# Substitutions in a minibinder against the acetolactate synthase small subunit

The starting design was a 68-residue minibinder that laid four strands against a helix-and-strand surface of the acetolactate synthase small subunit. All structures and binding outcomes described here were computed, not measured.

Target sequence: MSTEEKQLYTVSIYTENNIGLLNRISAIFQRRHINIESLNTSPSEIEGVSKFTIVVNIDEVNIKKIIGQIEKQVEVIKAYYHNLDQIIYQISGLFKIKSELLFEEPQIQNIIKESNARIVTVNKAFFILEKSGRKEEIVEMYNQLSKFGIMQYTRSGLIAVTKEEMKISSLLESYNN

Starting design: GRRREETVVKVKSFDENYNELDVTLIFIEYYPDDPNAEYYDYDIPGYWYDKDGNLVDEIKKSHRVKLN

Predicted starting complex, target first:
């Protein structure tokens, strides 16, 4: 097993809300010629603290260097990295399908039931399904639906929490004190 | 069929002018009691309501599906 082997890492960055910070964080990856596979930014569970979730495909030596550079940003409270085995993650996909299929095609009903996708909206022309899951589950849903025609498709970036029992609020408590 | 199974889904939608509508879909499956039955029936009535509670559209479809 080599630390030089590339794998997917999820970078979780807890930070004060600052408009310019995303630019500086992305530049850290850009300067190293690292493609960002997924990016999400949202409020965290801690008031006044935002969370960035960034997925990259690099080796462990480089991810450690990246974390060090991220933590040098004055707005950054803490940054973590995890491989796929250390997280529980979801991706959300939205699928726009002709409404006639919802009402007239039993295979569509079976796909919805078996996948636990949910109906988001429906009108006379189309309906929209939402499916959350791992990447392969979203790809499977797309492949199943594509034979009936998909009018529009989009998916989110990855969101994740750790498998390890940890309380982020406890780890960041010194920041608020 | 004899045994009726019902699932209700309530979601938001919109009309052609993008005014919000409330939608109720009802998925109704009719399973026969006969273990040798070859088919079951299902209905998917749908009802669209405007903000004042008026019914502005509906769909009523019925299907027969082979059990194999």
């Amino acid at each position: 097993m080599s630390t030089e082997e590339k794998q997917l890492y999820t970078v979780s960055i807890y930070t004060e809300n600052n408009i310019g910070l995303l630019n500086r964080i992305s530049a850290i990856f850009q300067r190293r010629h690292i493609n960002i596979e997924s990016l999400n930014t949202s409020p965290s569970e801690i008031e006044g603290v935002s969370k960035f979730t960034i997925v990259v495909n690099i080796d462990e030596v480089n991810i450690k260097k990246i974390i060090g550079q991220i933590e040098k940003q004055v707005e950054v409270i803490k940054a973590y990295y995890h491989n796929l085995d250390q997280i529980i993650y979801q991706i959300s996909g939205l699928f726009k399908i002709k409404s006639e299929l919802l009402f007239e095609e039993p295979q569509i009903q079976n796909i919805i039931k078996e996948s636990n996708a949910r109906i988001v909206t429906v009108n006379k022309a189309f309906f929209i399904l939402e499916k959350s899951g791992r990447k392969e589950e979203i790809v499977e849903m797309y492949n199943q639906l594509s034979k009936f025609g998909i009018m529009q498709y989009t998916r989110s970036g990855l969101i994740a929490v750790t498998k390890e029992e940890m309380k982020i609020s406890s780890l960041l408590e010194s920041y608020n004190n | 069929g004899r045994r009726r199974e019902e699932t209700v889904v309530k979601v938001k939608s919109f009309d052609e002018n993008y005014n919000e509508l409330d939608v109720t879909l009802i998925f109704i499956e009719y399973y026969p009691d006969d273990p040798n039955a070859e088919y079951y029936d299902y209905d998917i009535p749908g009802y669209w309501y405007d903000k004042d509670g008026n019914l502005v559209d509906e769909i009523k479809k019925s299907h027969r599906v082979k059990l194999n």

Binder strand 1 ran along a target strand, with K12 making a backbone hydrogen bond to target T121. Binder S13 and W48 hydrogen-bonded to the backbone of target V122, while binder L25, I44 and I59 gathered around target F103. Binder E29, D57 and K61 formed salt bridges with target K113, K124 and E104, respectively. Each trial altered the best binder so far, called the baseline, and was compared with it.

## 1. S13D

The binder was altered by S13D, replacing the strand 1 serine that hydrogen-bonded to the backbone of target V122. Its predicted grip was thereby greatly loosened, and serine was kept. The variant could not be placed reliably on the target. Aspartate is charged and normally cannot donate a side-chain hydrogen bond, which may make it a poor neighbour for that backbone.

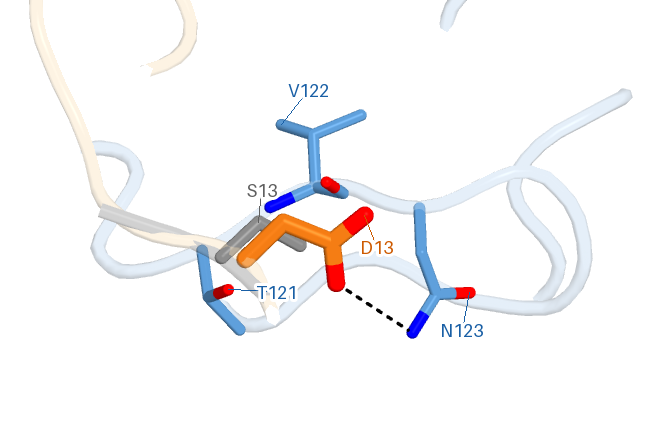
S13D beside target T121, V122 and N123, with the old side chain in gray, the new one in orange and target residues in blue. These views use one predicted model apiece and draw its polar contacts as dashes; the text follows the consensus of the predictions, so the two can differ.

## 2. F27L

F27L shortened a strand 2 side chain that rested against target L102, Q109 and I119. The outcome was no real change in predicted binding, and the baseline stood. Leucine only grazed target Q109, suggesting that the ring's broader contacts contributed little on balance.

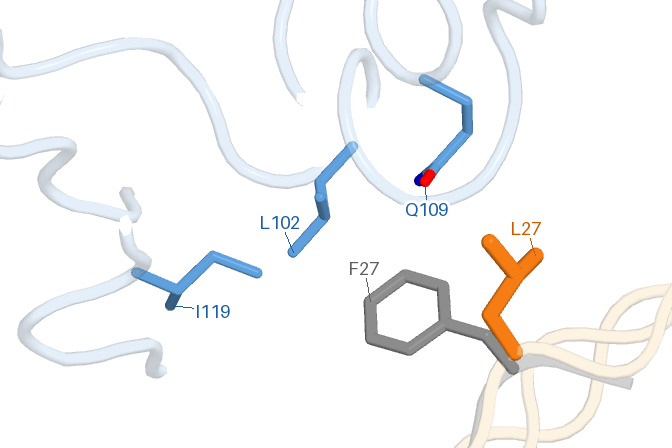
F27L with target L102, Q109 and I119.

## 3. S13Y+F27P+W48L

Binder S13 and W48 bonded to the backbone of target V122, and binder F27 touched target L102, Q109 and I119. With S13Y+F27P+W48L, the binder was predicted to hold the target far less firmly, and the set was dropped. No dependable binding arrangement emerged. Crowding by tyrosine, strand disruption by proline and loss of the tryptophan hydrogen bond were all plausible causes, but could not be separated.

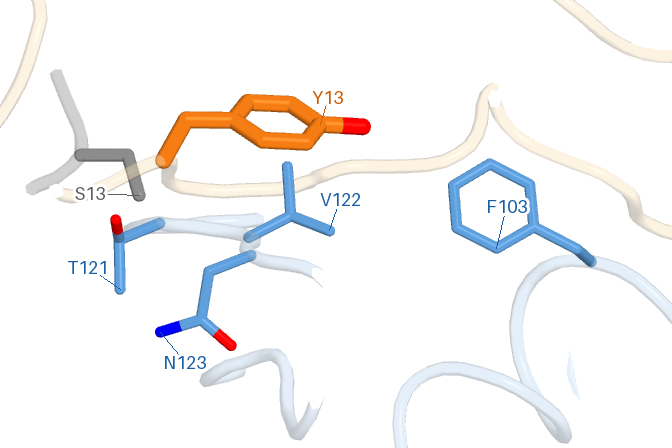
S13Y, overlaid on the earlier design's pose, with target F103, T121, V122 and N123.

## 4. G46A

G46A added a methyl group on strand 3, where glycine had made no lasting target contact. The outcome for modelled engagement was an improvement, and the variant became the baseline. Alanine lay against target F103, probably filling a small hydrophobic gap. It may also have steadied the strand, being less flexible than glycine.

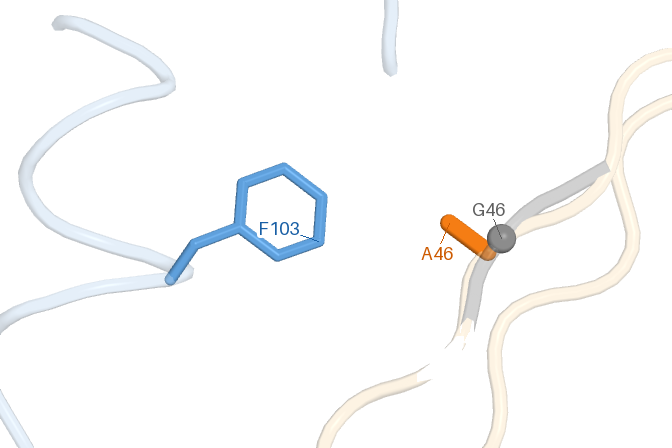
G46A with target F103.

## 5. E29N

E29N replaced the strand 2 glutamate that formed a salt bridge with target K113. The binder's predicted grip tightened, and the substitution was carried forward. Asparagine hydrogen-bonded to target Q109. Binder Y42 left that glutamine to bond with the backbone of target F103 and E104, and binder H63 gained a hydrogen bond to target E104. This rearranged polar network apparently outweighed the salt bridge.

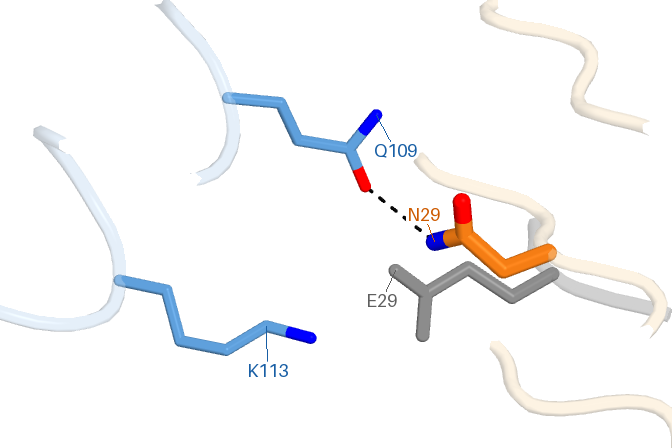
E29N with target Q109 and K113.

## 6. S13F+I44V+A46L

S13F+I44V+A46L changed the serine bonded to target V122 and two strand 3 residues touching target F103. The outcome was a large loss of predicted binding, and none was kept. Binder F13 leaned on target N123 without the backbone hydrogen bond. Binder V44 and L46 still met target F103, and the leucine also reached target V122. Binder F14 and L25 lost target F126 and F103, respectively, so added bulk may have displaced neighbouring contacts.

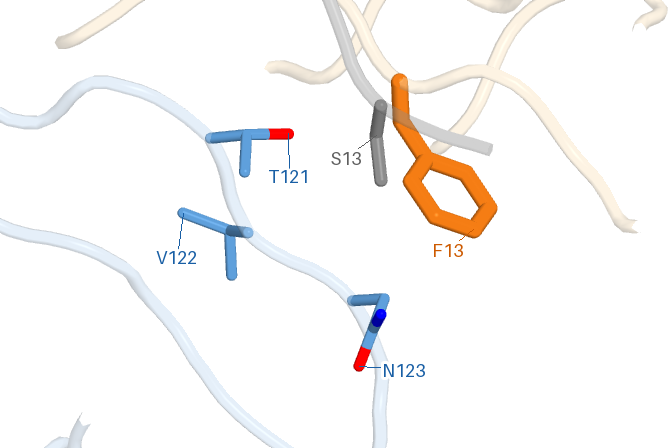
S13F with target T121, V122 and N123.

## 7. W48N

Binder W48, on strand 3, covered target V122 and N123 and hydrogen-bonded to the V122 backbone. With W48N, the modelled binder held the target much less firmly, so tryptophan stayed. Asparagine made no persistent contact, and binder I59 parted from target K124. Although asparagine can donate hydrogen bonds, it probably lacked the reach and broad surface of the indole ring.

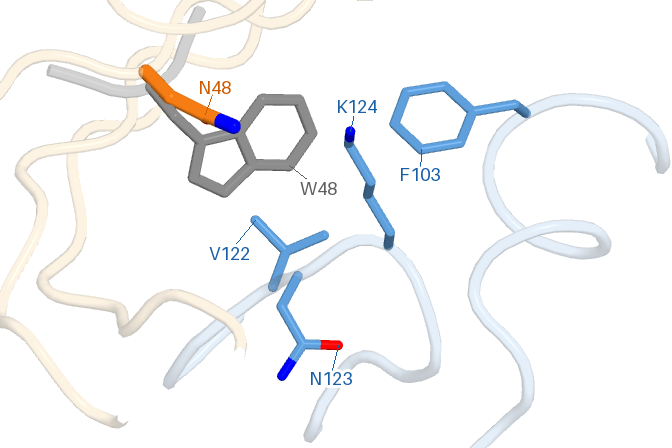
W48N with target F103, V122, N123 and K124.

## 8. H63L

H63L replaced a strand 4 histidine that hydrogen-bonded to target E104 and the backbone of target F103. The outcome for predicted engagement was a loss, and histidine was retained. Leucine touched target E104 and P106 but could not supply those bonds. Binder Y42 returned from the target backbone to target Q109, and binder N29 lost its bond there, suggesting that the polar network depended on the histidine.

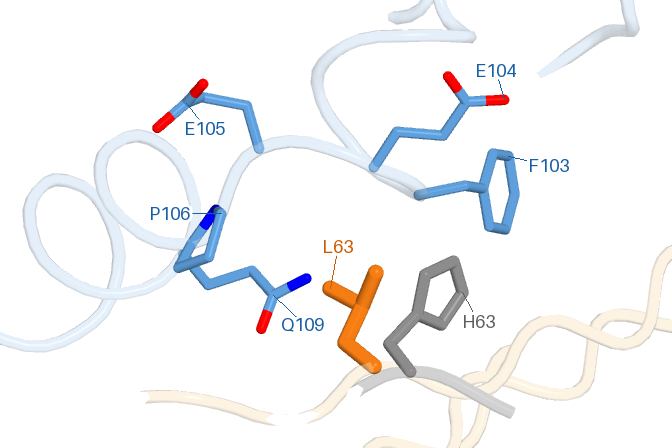
H63L with target F103, E104, E105, P106 and Q109.

## 9. V8E+S13D+W48F

The binder was altered by V8E+S13D+W48F. Its V8 had made no regular contact, whereas S13 and W48 had bonded to the backbone of target V122. The computed grip loosened sharply, and the set was discarded. Binder E8 stayed clear of the target, D13 touched target V122 and hydrogen-bonded to target N123, and the new phenylalanine met only N123. Losing the bonds to the V122 backbone was a likely cause, consistent with trials 1 and 7.

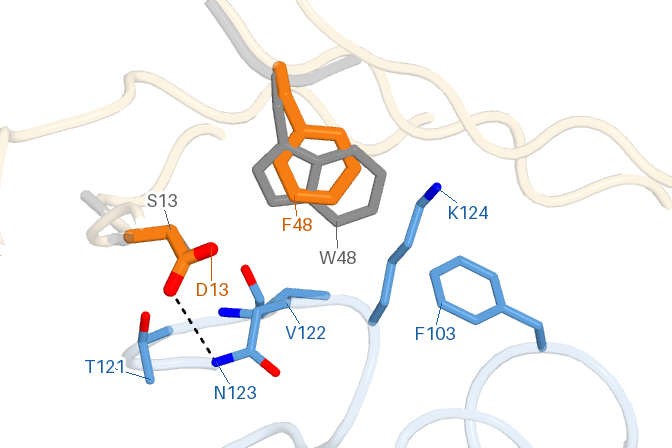
S13D and W48F with target F103, T121, V122, N123 and K124.

## 10. I44M

I44M changed a strand 3 residue that sat against target F103. The outcome was a loss of predicted binding, and isoleucine remained. Methionine reached target L102 as well as F103, but binder Y42 lost its bonds to the target backbone and binder H63 its bond to target E104. The longer, more flexible chain may have disturbed these neighbours, or supported the strand less well than a β-branched residue.

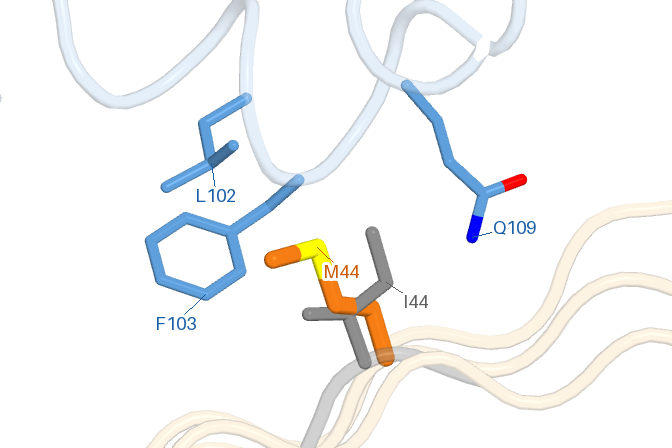
I44M with target L102, F103 and Q109.

## 11. V9Y+D22T+P45V

Binder V9, on strand 1, only brushed target I119, while binder D22 and P45, on strands 2 and 3, had no sustained target contact. With V9Y+D22T+P45V, the binder was predicted to hold the target more firmly, and all three entered the baseline.

Tyrosine settled against target I119, while T22 and V45 stayed outside the interface. Binder T7 gained a hydrogen bond to target K113, and binder L25 moved from target F103 to L102. Binder F27 lost target I119, and binder Y42 exchanged its bond to target F103 for contact with Q109. Fuller packing by tyrosine and the strand preference of threonine and valine could each have helped, but none was tested alone.

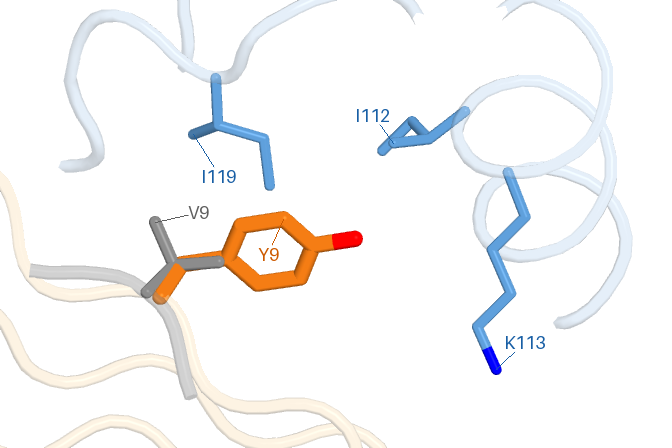
V9Y with target I112, K113 and I119.

## 12. A46E

A46E replaced the alanine lying against target F103. The outcome for computed engagement was a large loss, and alanine was kept. Glutamate still touched F103, but binder T7, V11 and L25 lost interactions with target K113, V120 and L102, respectively. A larger, charged group probably fitted this hydrophobic spot poorly and shifted the sheet.

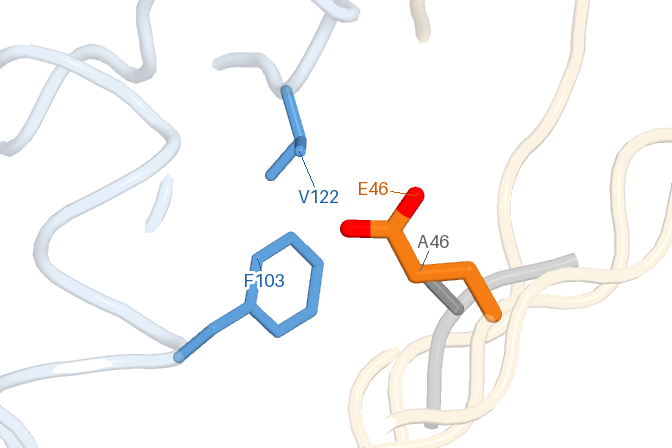
A46E with target F103 and V122.

## 13. F14Y

F14Y added a hydroxyl to the strand 1 ring that rested on target F126. The predicted grip stayed about as it was, and the baseline was unchanged. Tyrosine instead hydrogen-bonded to target N123, apparently an even exchange for the aromatic contact.

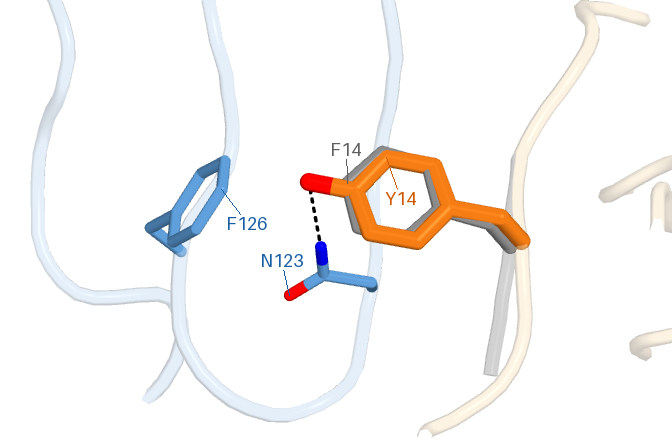
F14Y with target N123 and F126.

## 14. D57L

D57L replaced the strand 4 aspartate paired with target K124. The outcome was no real change in modelled binding, and it was not adopted. Leucine touched the lysine without a salt bridge. Binder W48 and I59 lost contact with K124, and W48 gained target F103. The salt bridge may have been worth little, as is common for pairs exposed to water.

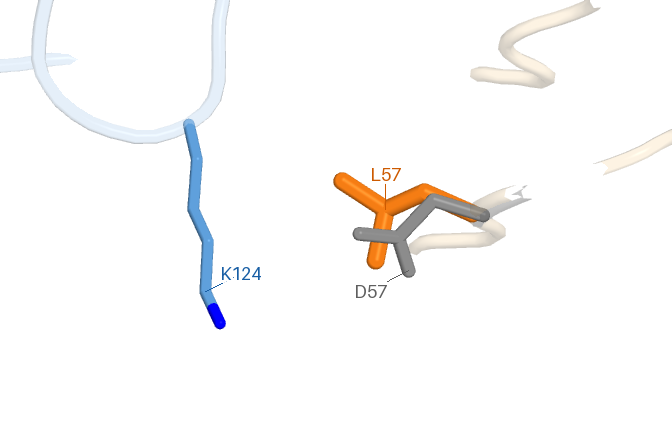
D57L with target K124.

## 15. F27Y

Binder F27 now lay against target L102, Q109 and I112. With F27Y, the binder was predicted to hold the target about as firmly, and phenylalanine stayed. Tyrosine kept only the Q109 contact. Among other shifts, binder L25 regained target F103 and binder T7 lost its bond to target K113. As in trial 2, the extent of packing at position 27 seemed to matter little.

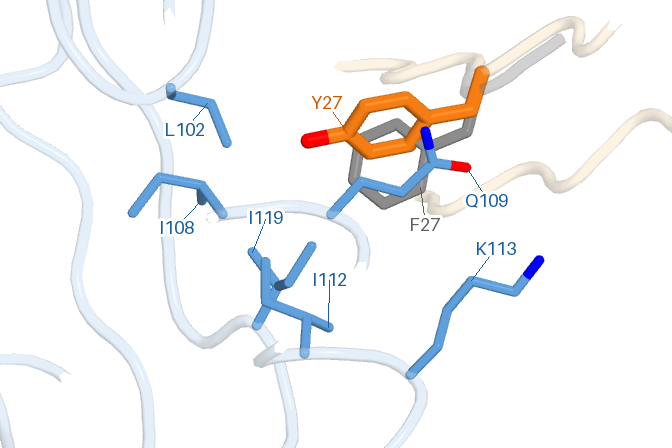
F27Y with target L102, I108, Q109, I112, K113 and I119.

## 16. Y42F

Y42F removed the hydroxyl from a strand 3 ring touching target P106 and Q109. Predicted engagement was essentially unchanged, and the baseline stood. Phenylalanine preserved these contacts, while binder L25 gained target F103 and binder T7 lost its bond to target K113. In this baseline, the ring appeared sufficient without its hydroxyl.

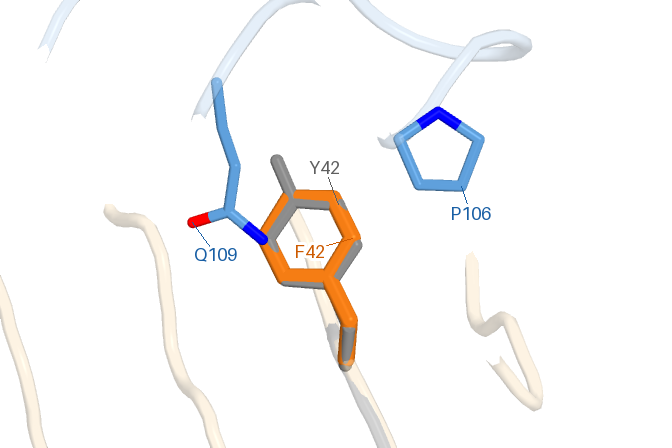
Y42F with target P106 and Q109.

## 17. V23I+I59F+K61H

The binder was altered by V23I+I59F+K61H. Its V23 had skimmed target V122, its I59 had touched target F103 and K124, and its K61 had formed a salt bridge with target E104. The predicted grip was greatly loosened, and the set was rejected. Binder I23 met V122 more fully, but F59 lost K124 and H61 touched E104 without the salt bridge. Binder A46 also lost target F103. Crowding near F103, the missing charge pair or both may have been responsible.

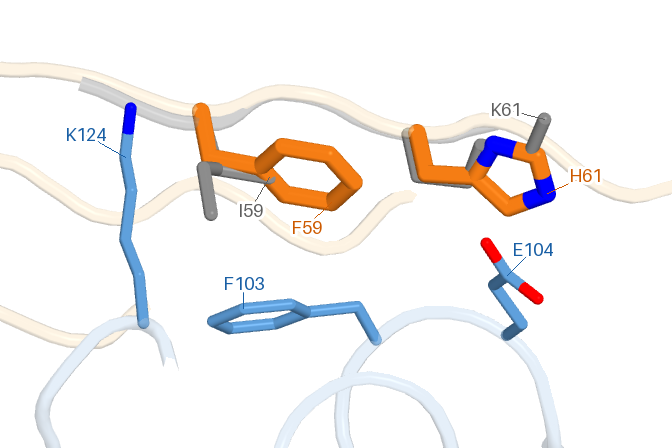
K61H and I59F with target F103, E104 and K124.

## The final design

The best design came from trial 11 and carried V9Y+D22T+E29N+P45V+G46A. Its predicted binding was far better than that of the starting design, and its interface was modelled with confidence.

Final sequence: GRRREETVYKVKSFDENYNELTVTLIFINYYPDDPNAEYYDYDIVAYWYDKDGNLVDEIKKSHRVKLN

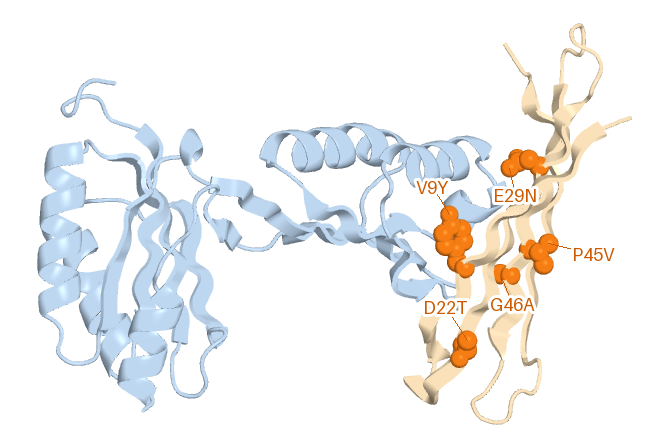
The whole final complex, with the target in pale blue, the binder in pale orange and side chains that differ from the start as orange spheres.

## What this target wants from a binder

Along the target strand, the predictions favored a backbone hydrogen bond from binder K12 to target T121, with a small serine at 13 and tryptophan at 48 bonding to the backbone of target V122. Every variant that replaced S13 or W48 fared far worse.

Around target L102 and F103, they favored closely fitted hydrophobic residues: alanine at 46 and isoleucine at 44, alongside binder L25 and I59. Near target E104 and Q109, they favored polar partners, namely asparagine at 29, histidine at 63 and possibly lysine at 61. Tyrosine at 9, against target I119, and strand-forming residues at 22 and 45 were supported only as a group. Binder positions 14, 27, 42 and 57 tolerated the single substitutions tried.

The predictions argued against acidic residues at 13 or 46, a smaller side chain at 48, methionine at 44 and leucine at 63. Added bulk at 13, 46 or 59 and proline at 27 were also suspect, though tested only in combinations. Extra contact was generally not favored when it cost the hydrogen bonds to the backbone of target V122.